# Designing a minibinder for an NADP-dependent oxidoreductase domain-containing protein

The target protein comes from Dermacoccus abyssi.

Target sequence: MARLRDYRESGEVGRIGVNVESLEELRRALELTDLGYVQFPLGVADRALSGAREVLADRDVVVTTHATFAGGTVFEPTELNRQLVLLAHELGRANVADLCVAYSLGHPFVDSIAVGTRSNQQMIDDLAYCLNAPLTADEVALVDDRLASVLTS

Starting binder: MFRKYKEVIFNFSEDDYRAVSRYNLETGETTTIIQRREGNRIVRKTIIIDADGRETVDVEIEDLN

Co-folded model of the target and the binder:
């Protein structure tokens, strides 16, 4: 079930925002006549909503995604991280954080991402690398392909 | 898609900071604004990285009194 929140953007009286966690919930949220904003998870390790483009179609809805770093699991010393380090190097990205941000923004339907941080100094360091050119569609596909066996464990 | 840019919104655990980065899809320019309240002053740092990677940094200080 879609969770409804009353998010009124400055200057957009009567529009609301919804946080969803599945394509089914997204479809239901889109039945709302005053929906202006949706939020959902999307990142290298959580791709359930990667098909949102077709569901959103031509709707005038702002999309913000979260869970770009999967709660920090992309940085843990695992096979996922090892592949992300290799991919970042192959694609000319500064580090795993840069790659993860560029991956999420590389989906045409994504307007913004929300990134959480615990440290002011870490955020300053991350800002130097967090917003570069989004991945191209081919680059997104390459990441998906490389990670397919890693994520099916 | 009706936007000409993409954004990263940074959610700080400390309430003193606000930051957003915006990537312009037409020009390749990135603008990042970091704003911190320091007592009765607001310090705003603006970082612009153009499509060639050239960085410009500006710092503004606004008194709240």
């Amino acid at each position: 079930m879609a969770r409804l929140r009353d998010y009124r953007e400055s200057g957009e009286v009567g529009r609301i925002g919804v946080n969803v966690e599945s394509l089914e919930e997204l479809r239901r949220a889109l039945e709302l006549t005053d929906l202006g904003y949706v939020q959902f998870p999307l990142g290298v390790a959580d791709r359930a909503l990667s098909g949102a483009r077709e569901v959103l179609a031509d709707r005038d809805v702002v999309v913000t995604t979260h869970a770009t770093f999967a709660g920090g699991t992309v940085f843990e010393p695992t096979e996922l991280n090892r592949q992300l380090v290799l991919l970042a190097h192959e694609l000319g990205r500064a580090n795993v954080a840069d790659l993860c941000v560029a991956y999420s923004l590389g989906h045409p339907f994504v307007d913004s991402i929300a990134v959480g941080t615990r440290s002011n100094q870490q955020m300053i360091d991350d800002l130097a690398y967090c917003l570069n050119a989004p991945l191209t569609a081919d680059e997104v596909a390459l990441v998906d392909d490389r990670l397919a066996s890693v994520l099916t464990s | 898609m009706f936007r000409k840019y993409k954004e990263v919104i940074f959610n700080f655990s400390e309430d003193d900071y606000r930051a957003v980065s915006r990537y312009n899809l037409e020009t390749g320019e990135t603008t990042t604004i970091i704003q911190r309240r320091e007592g009765n002053r607001i310090v705003r740092k603006t970082i612009i990285i153009d499509a060639d990677g050239r960085e410009t940094v500006d710092v503004e200080i606004e008194d709240l009194n």

All structures here are generated by a model, and all binding outcomes are predicted from them, not measured.

## The binder's first strand and flanking loops

Problem: Binder R3 rests on target D111 and binder F12 on target M123, while binder E7 touches target S112 and makes backbone hydrogen bonds with D111 and I113. Does R3V/E7L/F12K give the target a stronger predicted partner than the starting design, our incumbent?

Solution: No, a far weaker one is predicted. The mutant finds no reliable placement, and no single replacement can be blamed.

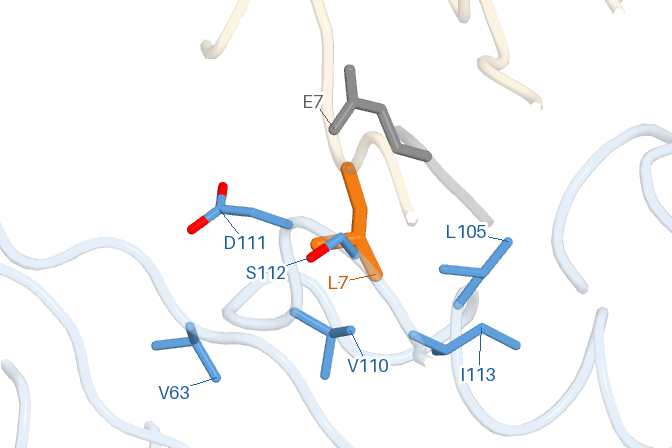
E7L, overlaid on the incumbent's pose near target D111, S112 and I113, with the old side chain gray, the new one orange and target residues blue. Throughout, dashed lines are the polar contacts of just the one model drawn; the text follows the consensus of the predictions, so the two can differ.

Problem: Does R3K/E7L, at the same positions facing target D111 and S112, sacrifice predicted binding strength?

Solution: Yes, heavily. The pose is again uncertain, although F12 and the positive charge at position 3 remain. Losing arginine's shape, gaining leucine, or both may be responsible.

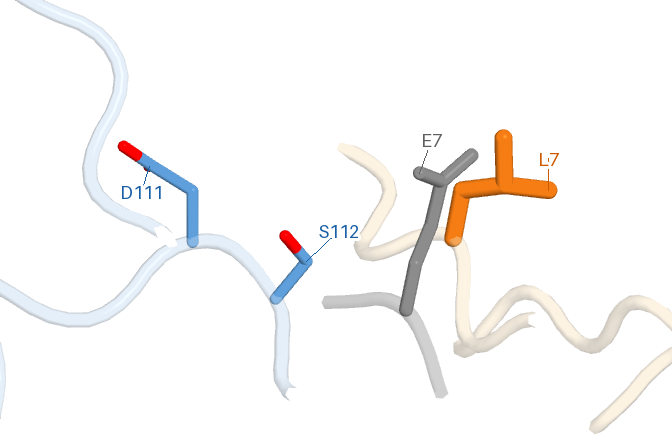
E7L, overlaid on the incumbent's pose beside target D111 and S112.

Problem: Binder F12 touches target M123, and binder I34 has no lasting contact. Would F12M/I34N lose grip in the model?

Solution: No, its predicted grip stays about the same, and the incumbent stands. M12 lies against target T117, Q121 and I124. Binder R36 gains a salt bridge to target D125, while binder N11 loses its backbone bond to T117, so gains and losses may cancel.

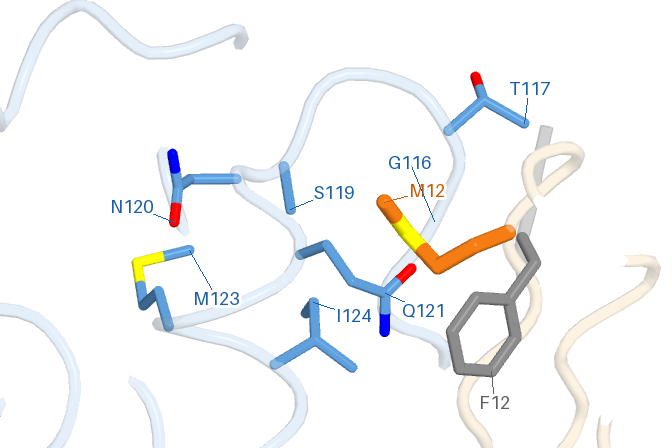
F12M among target T117, Q121, M123 and I124.

## The binder's sheet and the target's helices

Problem: Binder M1 has no steady partner, F10 meets target M123 and L127, and Y23 covers target L131 through P134. Briefly: M1L/F10L/Y23F and predicted binding?

Solution: It is greatly impaired. The binder shifts, with L1 grazing target D58, L10 touching V115 and L127, and F23 keeping tyrosine's partners. Leucine may fill the space at position 10 less well than a ring, though it is not tested alone.

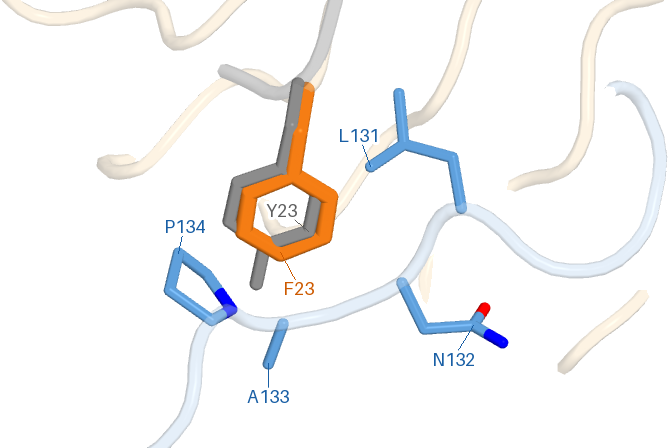
Y23F beside target L131, N132, A133 and P134.

Problem: Binder F2 has no stable contact, E7 pairs with the target's strand, F12 touches target M123, and L25 brushes target P134. Would F2T/E7M/F12L/L25I hurt how the binder sticks in the model?

Solution: Yes, it is predicted to hurt. M7 keeps the pairing, L12 moves to target I124, and neither T2 nor I25 holds a contact. New interactions appear elsewhere, so the contacts do not explain the decline.

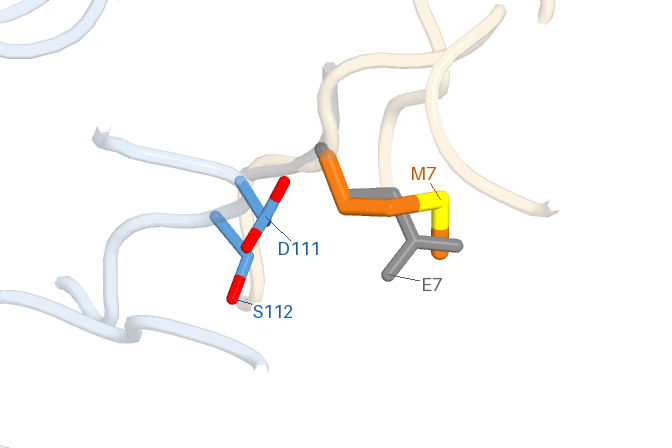
E7M next to target D111 and S112.

Problem: Binder I9 makes backbone bonds with target I113 and V115, and binder L25 skims target P134. Is I9L/L25F predicted to be a stronger partner than the incumbent?

Solution: No, a much weaker one is expected, with no dependable pose. Isoleucine branches close to the backbone and favors strands, so leucine might weaken the pairing; the bulkier F25 could also matter.

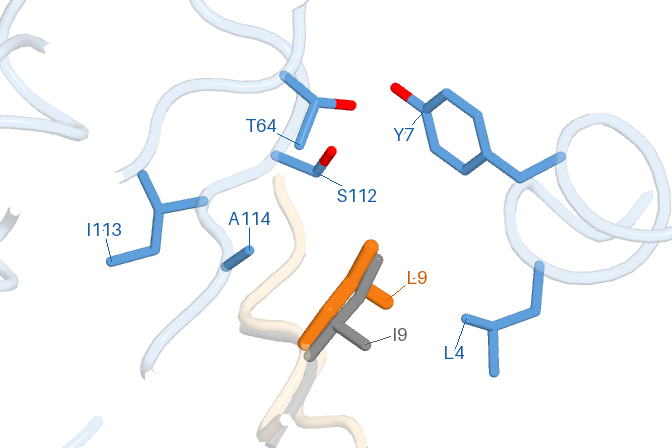
I9L near target S112, I113 and A114.

Problem: Binder K6 hydrogen-bonds to the backbone of target L105, H107 and V110. Binder R3 touches target D111, S13 grazes T117 and R118, and I34 has no regular partner. Does R3H/K6H/S13A/I34V sacrifice computed strength?

Solution: Yes, predicted strength falls sharply, and the model cannot place the mutant with confidence. Histidine is shorter than lysine and mostly neutral, so it plausibly fails to serve that cluster of backbone oxygens, though the other replacements may contribute.

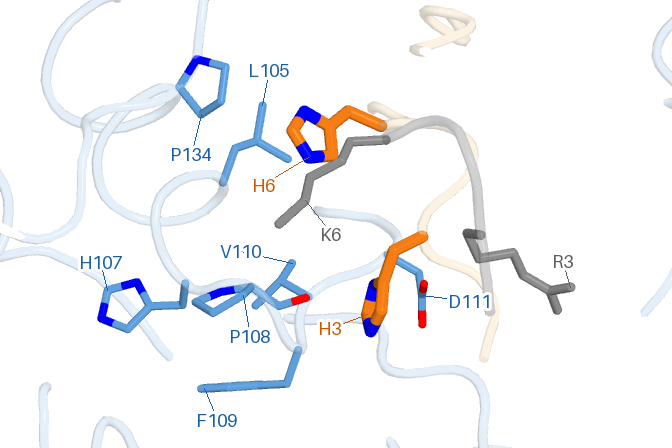
K6H and R3H near target L105, H107, V110 and D111.

Problem: Binder Y5 brushes target D111, F10 and F12 share target M123, and N11 pairs with target V115 and T117. Would Y5K/F10L/N11K/F12M lose its modelled grip?

Solution: Yes, its predicted grip loosens greatly, and no trustworthy pose emerges. M12 was tolerated earlier, which casts more suspicion on the added lysines and on L10.

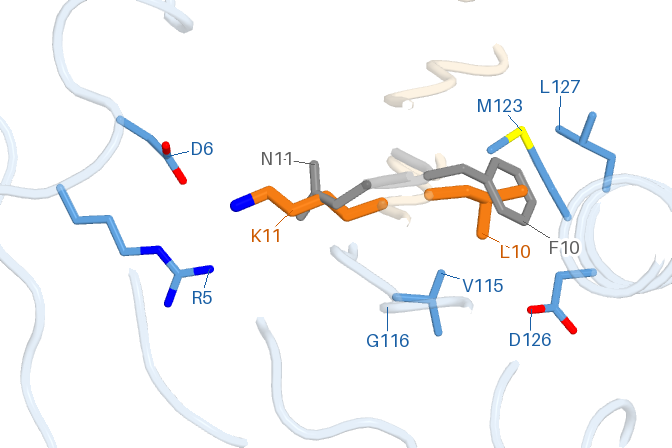
F10L and N11K near target V115, G116, M123 and L127.

## Strand pairing and the surface around target L131

Problem: Binder E7 bonds to the target's backbone, and binder V8 nestles against target I113, V115 and L131. Briefly: E7P/V8I and predicted binding?

Solution: It is severely impaired, leaving the pose unresolved. Proline lacks the backbone NH that strand pairing needs, making it the likelier cause.

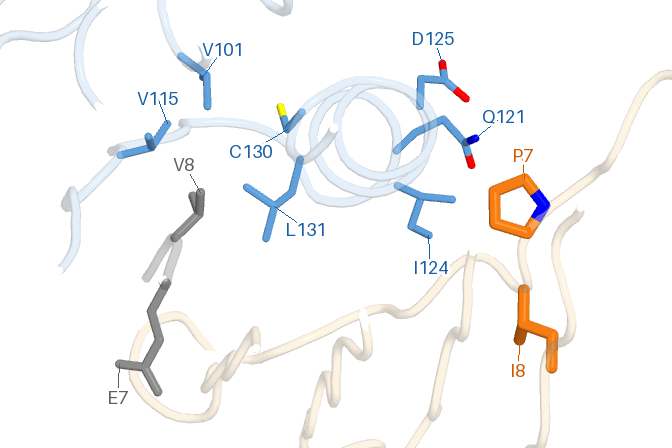
V8I and E7P, overlaid on the incumbent's pose, with target V101, V115 and L131.

Problem: Binder N11 pairs with target V115 and T117, and binder Y23 lies across target L131 through P134. Would N11Q/Y23K hurt predicted binding?

Solution: No, it should help, and this mutant becomes the incumbent. In a shifted pose, Q11 keeps the pairing and reaches target A114, while K23 rests on L131 and hydrogen-bonds to N132. Binder E7 also gains a hydrogen bond to target S112. Long side chains with polar tips may suit these sites by combining packing with exposure to water.

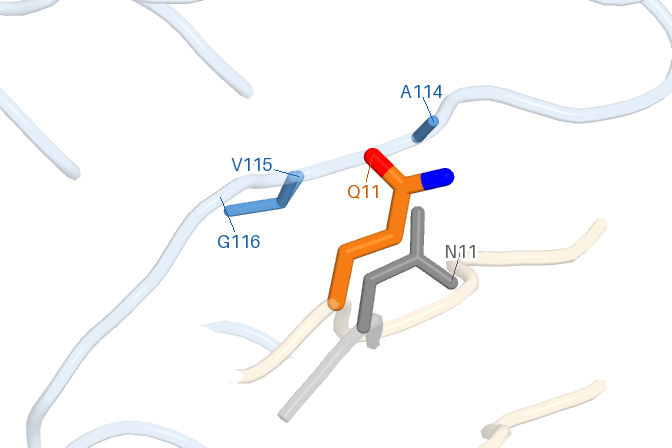
N11Q alongside target A114, V115 and G116.

Problem: Binder E7 now hydrogen-bonds to target S112, and binder Q35 has no persistent contact. Does E7D/Q35E make a stronger partner in the model?

Solution: No, a weaker one is predicted. D7 keeps the backbone pairing but loses the S112 bond, and E35 still has no partner. The missing bond may contribute in this setting.

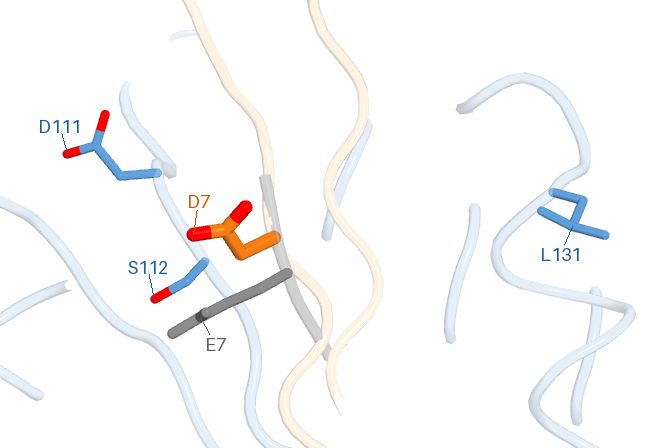
E7D beside target D111 and S112.

Problem: Binder R3 touches target F109 and forms a salt bridge with D111, which binder Y5 grazes. Does R3E/Y5W sacrifice predicted strength?

Solution: Yes, a great deal is lost in the model, along with any convincing pose. Glutamate would probably repel D111, although the large tryptophan may also interfere.

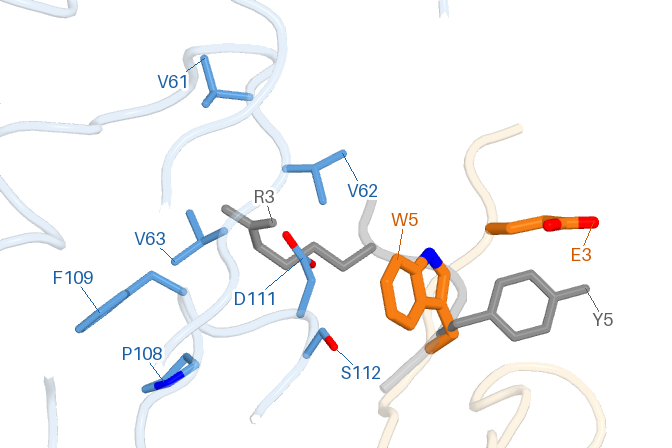
R3E and Y5W, overlaid on the incumbent's pose near target F109 and D111.

Problem: Binder E7 bonds to target S112; V8 touches target L105, I113, V115 and L131; F10 meets target T117, I124 and L127; and T30 skims target L131 and N132. Would E7D/V8I/F10Y/T30V lose grip in the model?

Solution: No, its predicted grip tightens, and it takes over as incumbent. D7 holds the S112 bond this time, I8 keeps valine's partners, and V30 makes only light contact. Y10 retains the ring's packing and adds a hydrogen bond to the backbone of target I124. That bond and fuller packing by I8 are plausible contributors, but neither is isolated.

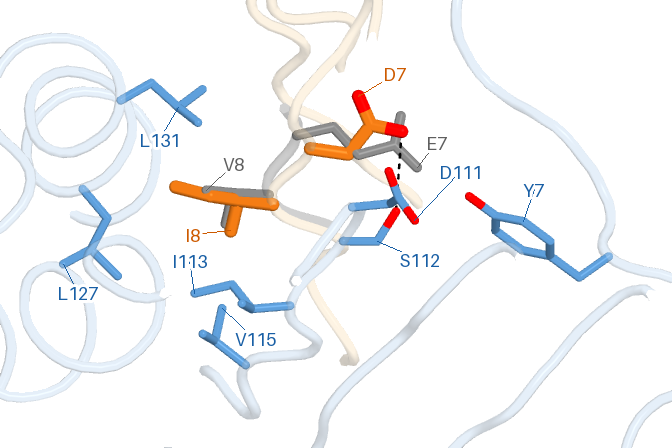
E7D and V8I with target S112, I113, V115 and L131.

## The second strand and the target's S119 loop

Problem: Binder D7 bonds to target S112, A19 just reaches target I124, and E29 has no steady contact. Briefly: D7E/A19H/E29R and predicted binding?

Solution: It is strongly impaired. H19 engages target N120 and M123, the pose shifts, E7 lacks the S112 bond, and binder R3 loses its packing on target F109 and D111. Since earlier incumbents carried E7, histidine's bulk may be what displaces the binder.

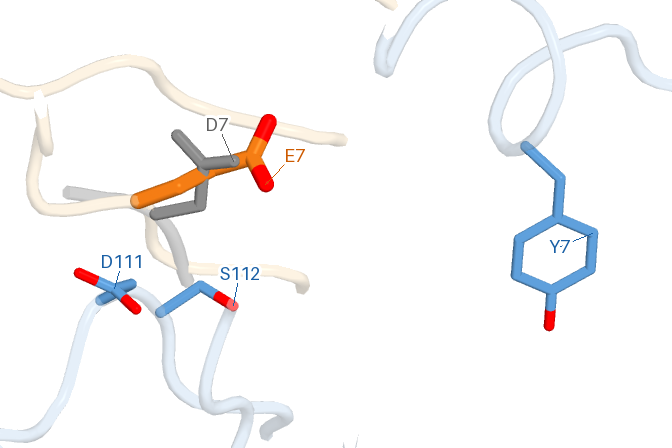
D7E near target D111 and S112.

Problem: Binder Y17 leans on target S119, while binder F2 and Q35 have no lasting partners. Would F2P/Y17I/Q35E hurt binding in the model?

Solution: No, it is predicted to help, and the mutant is the new incumbent. I17 still touches S119, and P2 and E35 remain without steady contacts. The contacts do not explain the gain; isoleucine's preference for strands is one possibility.

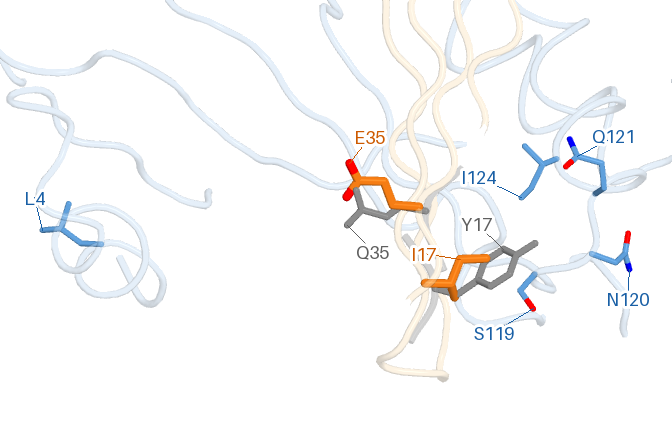
Y17I and Q35E, with target S119, N120 and Q121.

Problem: Binder Q11 touches target A114, E14 and I17 contact target S119, and K23 bonds to target N132. Is Q11E/E14D/I17Y/K23Y a stronger predicted partner?

Solution: No, it is expected to be weaker. E11 keeps glutamine's contacts, D14 loses the S119 hydrogen bond, Y17 moves to target N120, and Y23 packs more broadly without bonding to N132. Binder Y10 also loses its bonds to the target's backbone. The added packing apparently fails to repay these polar losses.

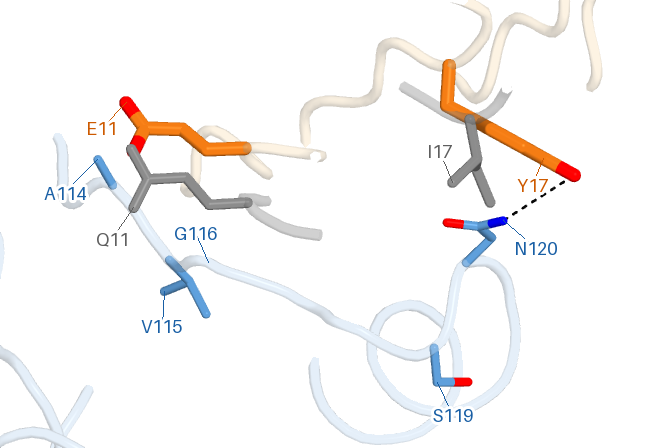
Q11E and I17Y near target A114, V115, S119 and N120.

## What the target wants

The best design is the F2P/Y17I/Q35E mutant, which also inherits N11Q/Y23K and E7D/V8I/F10Y/T30V. It has a confidently modelled interface and is predicted to bind far better than the start.

Final binder: MPRKYKDIIYQFSEDDIRAVSRKNLETGEVTTIIERREGNRIVRKTIIIDADGRETVDVEIEDLN

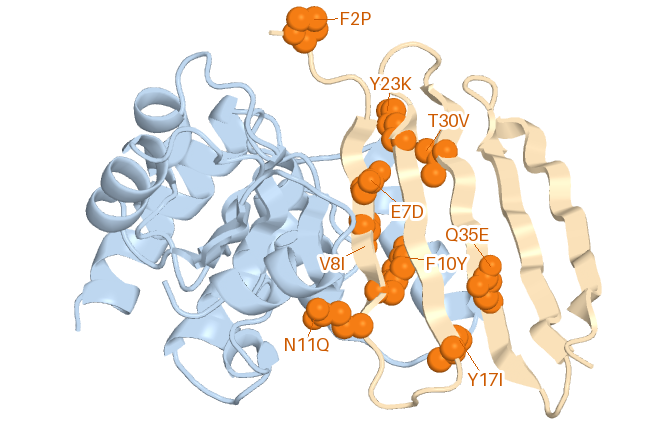
The final complex, with the target pale blue, the binder pale orange and side chains that differ from the start as orange spheres.

The predictions favor a binder strand whose positions 7, 9 and 11 pair with the target's backbone from D111 to T117, here with D7, I9 and Q11. They favor a branched hydrophobic residue at binder position 8 against target L105, I113, V115 and L131, and an aromatic at position 10 against I124 and L127, where tyrosine can also hydrogen-bond.

Around this core, the preferred binder has R3 by target D111, K6 reaching the backbone of L105, H107 and V110, E14 and I17 at S119, and K23 at N132. Position 12 tolerates phenylalanine or methionine.

The predictions discourage proline in the paired strand, replacing R3 or K6, leucine at positions 7, 9 or 10, and bulk at position 19. Every mutant combines replacements, so these preferences for individual positions remain inferences.